Mutating a nanobody against a DUF433 domain-containing protein

The target was a DUF433 domain-containing protein from Hyphomicrobiales: MGVDDVLSQDAAIMSGAVVFRGTRVPVSALFAYLGAGDSLDEFLLDFPTVEREQAETAIRLAGEDLERLVDKRAA

The starting nanobody, numbered sequentially along its chain, was: QVQLQESGGGLVQPGGSLRLSCAASGSDDPPISQGWYRQPPGKQREWVATIYLDGETQYADSVKGRFAISRDNAKNTVYLQMNDLKPEDTAVYYCNAILGYGKSWGQGTQVTVSS

Predicted starting complex, target first:
């Protein structure tokens, strides 16, 4: 499952913020929760339009992207 | 970091109204989303309403048509107008805000609807 399956960006939605596909929930809200020490379950409770699979996929993709940033620094 | 302060809770009879306020301080930028949540006695916290930076609003089914969320950017304050209150609306009401990759919760305000 790739980024386009779980996230979207449309100028008509949240002024073009990156949101979970099919919702108005910014992807940054997930990481605001996790960074504060809240669980994925707490995030999903508070943002019920987001599906668990979407959030889990976003977490995986973010981790993979962080690894790529380290690789670019080495170049 | 943004600080949030709820106010406006209290005791009200069924069918009555209250307006909750959530004042924000500590940031010049508006949050990307602000929401109201409630925790009824002995129950899990539940989502009530959200207002997004673009001004769009969303509501839980249990409150649609009775509650209205709004924002006054000049006062950095989000409101929850609660009409036609019912005993099942009794809860501690919390506001939160998402600002970039950070979030803050208020301390909560008690709403009690007596039967």

Every structure and binding effect here came from computation rather than measurement.

1. Incorporating Y52I and Y101R was predicted to reduce affinity sharply. In the starting binder, Y52 of CDR2 lay against the target's M14 and R24, while Y101 of CDR3 rested on the target's S28 and F31. The variant could not be placed reliably on the target, so its contacts were unknown. Losing either aromatic ring might have been responsible, and the starting design remained the running best.

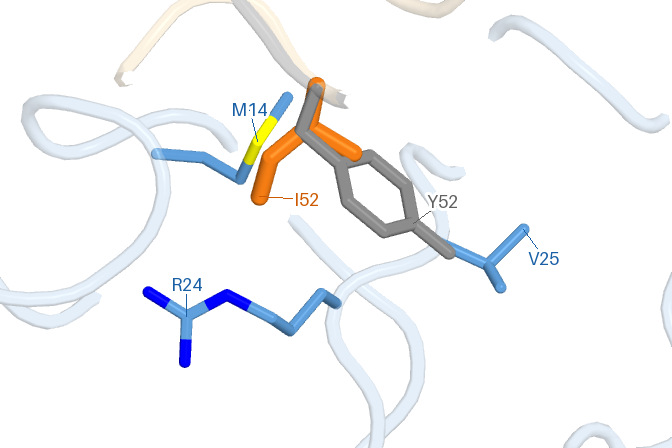
Y52I is laid onto the earlier pose, with the old side chain gray, the new one orange, and target residues M14, R24 and V25 blue. In every panel, a dashed line is a polar contact in that particular model; a bond that most other predictions lack is treated as absent in the text.

2. With Y52R and G100A in place, the binder fell far short of the running best in predicted binding, and no trustworthy pose emerged. Arginine at binder position 52 would have brought a positive charge close to the target's R24. In CDR3, G100 had made a backbone hydrogen bond to the target's S28, which an added methyl group might have disturbed, although that mutation was never tested alone.

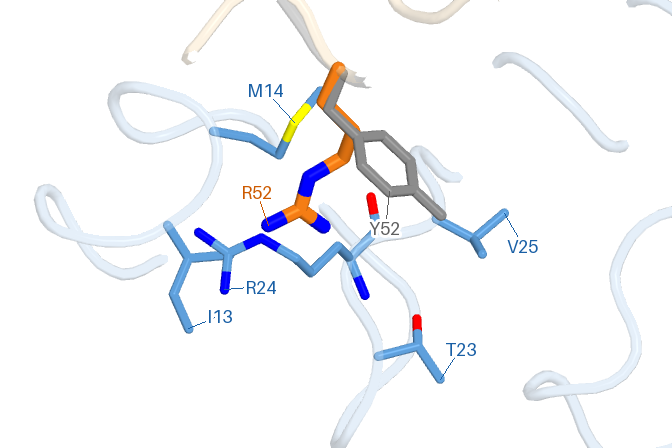
Y52R is superimposed on the earlier pose beside target residues I13, M14, T23, R24 and V25.

3. The variant carrying D54Q and K103M was modelled as a much looser binder than the running best. D54 in CDR2 had touched the target's M14, hydrogen-bonded to its backbone and formed a salt bridge with the target's R24. K103 in CDR3 had lain along the target's A32, Y33 and D38, pairing its charge with that aspartate. Both replacements were neutral, so lost charge pairing was a plausible cause, but the variant's placement was too uncertain to tell.

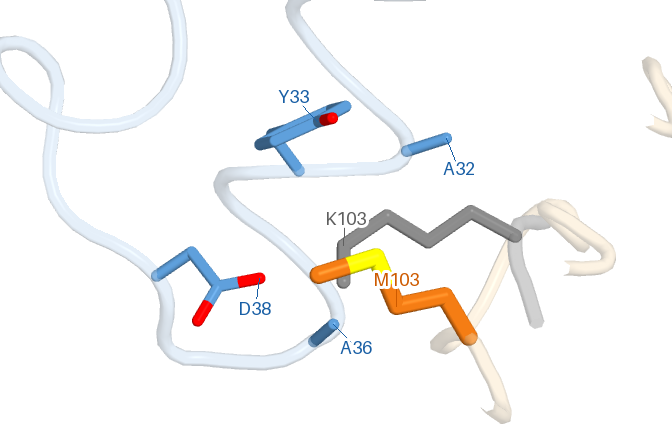
K103M is shown with target residues A32, Y33, A36 and D38.

4. Predicted binding to the target under Q58Y and Y101N was impaired. Q58 in CDR2 had only grazed the target's R24, whereas the binder's Y101 had leaned on the target's S28 and F31. No dependable pose was found. A small, polar asparagine probably replaced that ring poorly, though extra bulk at position 58 could also have hurt.

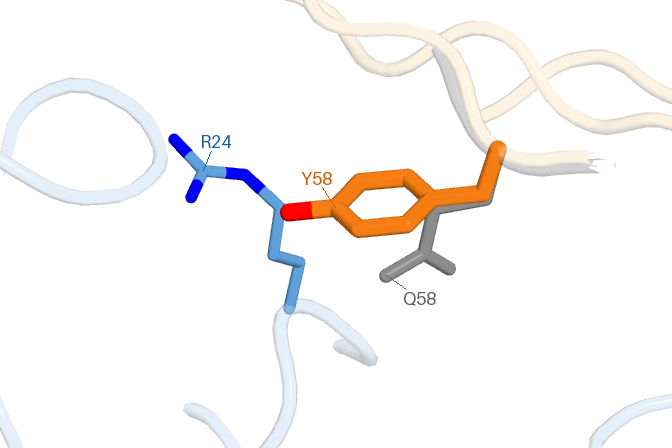
Q58Y is overlaid on the earlier pose next to target residue R24.

5. For E56A with K103R, the computed verdict was better binding. In CDR2, A56 still touched the target's R24, as the glutamate had. The binder's R103 kept the salt bridge to the target's D38 and the contacts with A32 and Y33, and it also reached A36. Arginine's broad, flat end may have suited this helix, but the credit could not be divided. Both mutations were carried forward in the new running best.

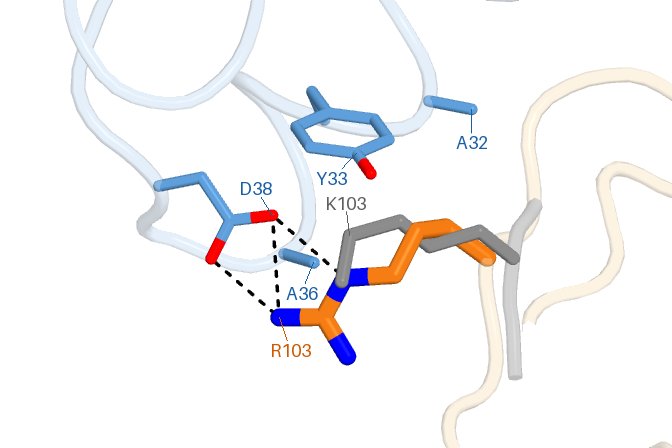
K103R appears alongside target residues A32, Y33, A36 and D38.

6. Incorporating Y52W and R103E was expected to cost a great deal of affinity, and the variant had no well-defined position on the target. Tryptophan may have been too large for the spot where the binder's Y52 met the target's M14 and R24. Glutamate at binder position 103 reversed the charge facing the target's D38, presumably turning attraction into repulsion. Either could have done the damage.

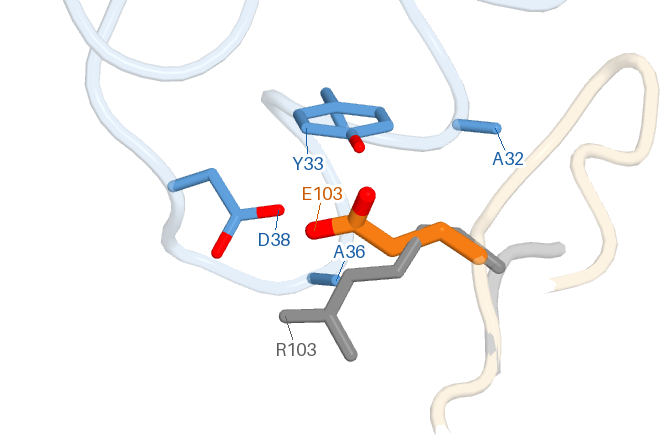
R103E is laid onto the earlier pose near target residues A32, Y33, A36 and D38.

7. With Y52R alone in place, the binder was predicted to underperform the running best by a wide margin. Again no reliable complex emerged. Losing the ring that covered the target's M14 and R24, while putting a like charge beside that arginine, was the likely explanation. This mutation could therefore have accounted for the second variant's result without any help from G100A.

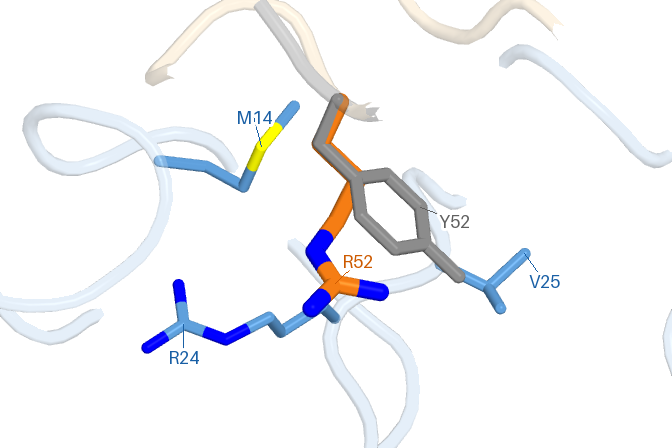
Y52R is set onto the earlier pose with target residues M14, R24 and V25.

8. The variant combining L53G and Y101S was computed to bind more loosely than the running best. Position 53 in CDR2 merely brushed the target's M14, before and after. In CDR3, however, serine made no lasting contact where tyrosine had met the target's S28 and F31, and the binder's I98 and R103 both lost their packing against the target's A32. This suggested that the ring helped seat the surrounding loop, although glycine's flexibility might have contributed to the decline.

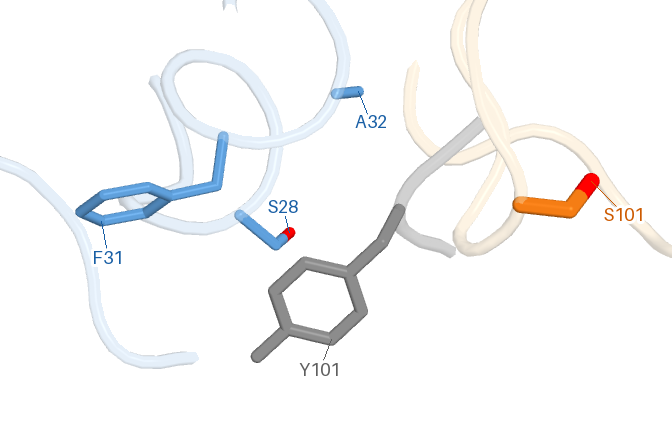
Y101S is shown beside target residues S28, F31 and A32.

9. Modelled binding under Y101H alone was weakened. Histidine gave up the tyrosine's contacts with the target's S28 and F31 and only skimmed A32, and the binder's I98 again lost its hold on that alanine. A smaller, more polar ring apparently could not do tyrosine's job here.

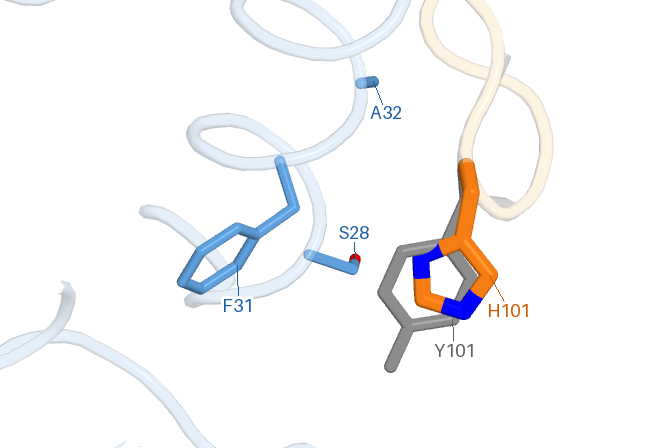
Y101H is drawn with target residues S28, F31 and A32.

10. For Q58E, the prediction was better binding. The binder's glutamine had been lightly touching the target's T49, and the glutamate instead lightly touched R24. A negative charge near that arginine might have added some longer-range attraction, but no salt bridge appeared, and the contacts alone did not explain the gain. Q58E joined the running best.

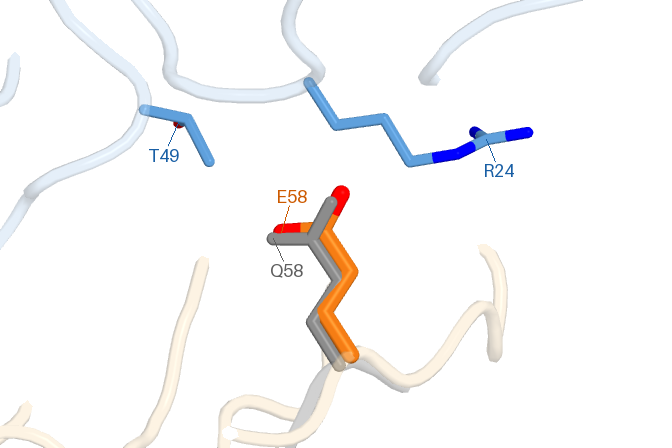
Q58E is shown with target residues R24 and T49.

11. Incorporating I32L and S33T, both in CDR1, was predicted to boost affinity. L32 kept the isoleucine's contact with the target's P26. T33 now rested on that proline too, whereas serine had only grazed the target's F47. Elsewhere, the binder's Y52 gained contact with the target's V25, and its L53 settled against M14, although its N96 lost a hydrogen bond to the target's Y33. Closer nonpolar packing seemed to outweigh that loss, and both mutations entered the running best.

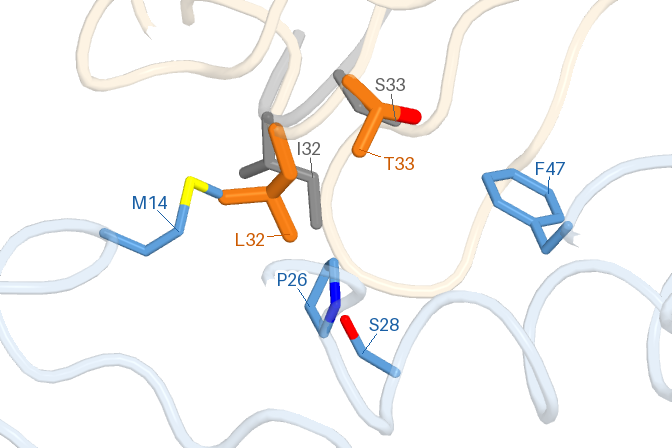
I32L and S33T appear with target residues M14, P26, S28 and F47.

12. With D29F and Y52F in place, the binder roughly matched the running best in predicted affinity. Position 29 in CDR1 had no persistent contact with the target in either form. The binder's F52 covered the target's M14, R24 and V25 just as tyrosine had. The hydrogen bond from binder N96 to target Y33 returned, while binder R103 lost touch with target A36. Neither mutation was kept.

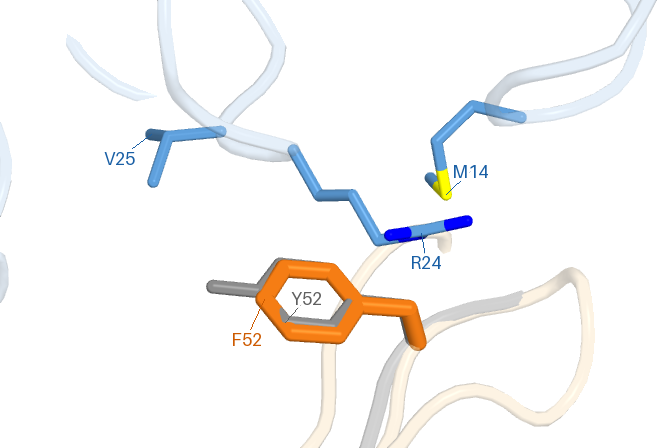
Y52F is drawn beside target residues M14, R24 and V25.

13. The Y52L variant was modelled as far looser than the running best. Leucine still met the target's M14 and R24 but no longer reached V25. Binder N96 regained its bond to target Y33 and binder R103 lost target A36, but those same shifts had accompanied an unchanged outcome in the previous variant. The likelier cause was the exchange of a flat ring for a shorter, branched side chain.

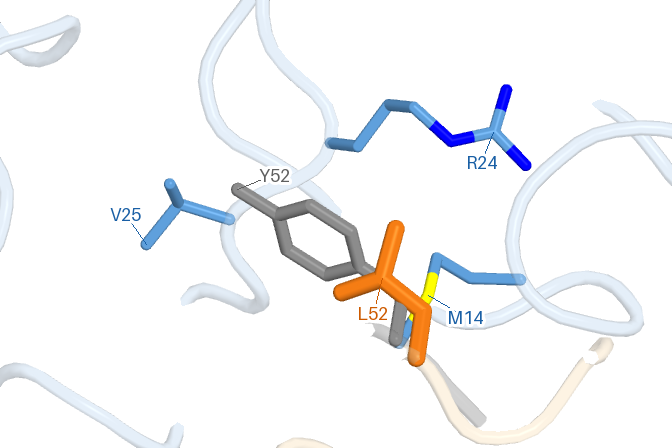
Y52L is shown against target residues M14, R24 and V25.

14. Computed binding under Y52F alone was essentially preserved. Phenylalanine retained the contacts with the target's M14, R24 and V25. Set beside the leucine result, this implied that the ring mattered and the hydroxyl added little. The running best kept its tyrosine.

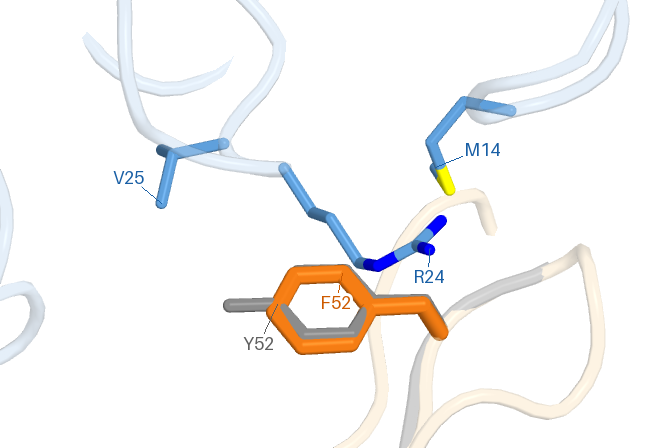
Y52F appears with target residues M14, R24 and V25.

15. For G102F, the prediction was no real difference. This CDR3 position only brushed the target's A32, whether it held glycine or phenylalanine, so the added ring apparently found little to grip. The hydrogen bond between binder N96 and target Y33 reappeared without a net benefit, and the mutation was not retained.

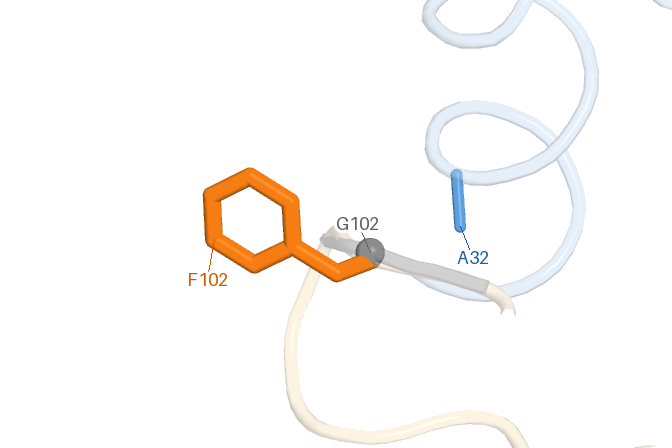
G102F is shown near target residue A32.

16. Incorporating G102L and R103I was predicted to leave affinity about the same. The binder's L102 stayed at the fringe of the target's A32. Its I103 still lay on the target's A32 and Y33 but lacked the contact with A36 and the salt bridge to D38. In the binder's framework, Y37 moved its hydrogen bond from the backbone of target D46 to target Y33, and W47 gained contact with D46. Binder Q44 left target L45, and binder R45 lost its salt bridge to D46. The lost charge pairs were perhaps dispensable, or offset by the new contacts. The running best was unchanged.

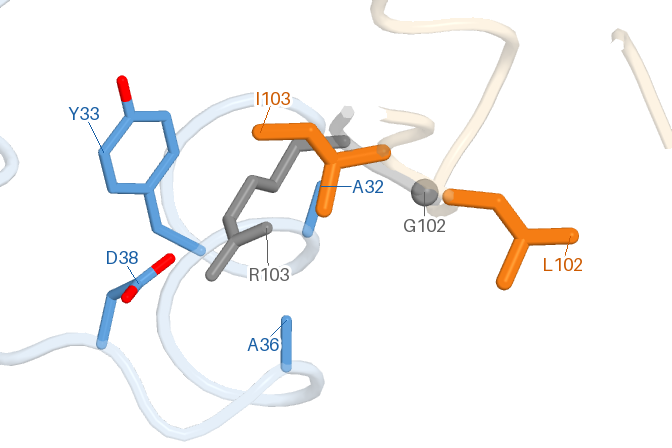
R103I and G102L are drawn with target residues A32, Y33, A36 and D38.

The best design overall was the eleventh variant, which carried I32L, S33T, E56A, Q58E and K103R. It had a confidently modelled interface and was predicted to bind far better than the starting nanobody.

Its sequence was: QVQLQESGGGLVQPGGSLRLSCAASGSDDPPLTQGWYRQPPGKQREWVATIYLDGATEYADSVKGRFAISRDNAKNTVYLQMNDLKPEDTAVYYCNAILGYGRSWGQGTQVTVSS

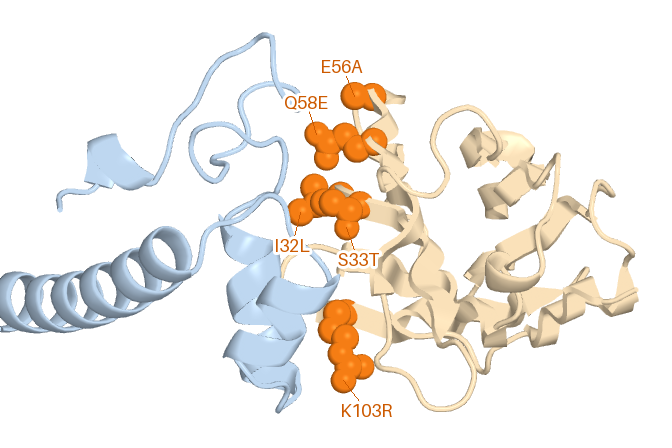
The whole final complex is shown with the target pale blue, the binder pale orange, and the side chains that differ from the start as orange spheres.

What did this target want from a binder? The predictions most clearly favored tyrosine or phenylalanine at binder position 52, over the target's M14, R24 and V25, and tyrosine at binder position 101, against the target's S28 and F31. They also favored the binder's L32 and T33 together on the target's P26.

Around the target's R24, they favored acidic company from the binder. E58 helped by itself, and D54 supplied a salt bridge, though its importance was never isolated; position 56 could make do with alanine. At binder position 103, arginine belonged to an improved pair and isoleucine to a neutral one, which suggested that covering the target's A32 and Y33 could suffice without a bridge to D38.

The rest of the interface included the binder's I98 on the target's A29, A32, Y33 and F47, and the backbone of its G100 bonded to the target's S28. Framework residues Y37, Q44, R45, W47 and W105 met the target's L45, D46 and P48.

The predictions argued against arginine or leucine at binder position 52 and histidine at 101. Less directly, because they came in pairs, they discouraged isoleucine or tryptophan at 52, serine, asparagine or arginine at 101, and glutamate at 103. Hydrophobic bulk at peripheral binder positions 29 and 102 brought no predicted gain.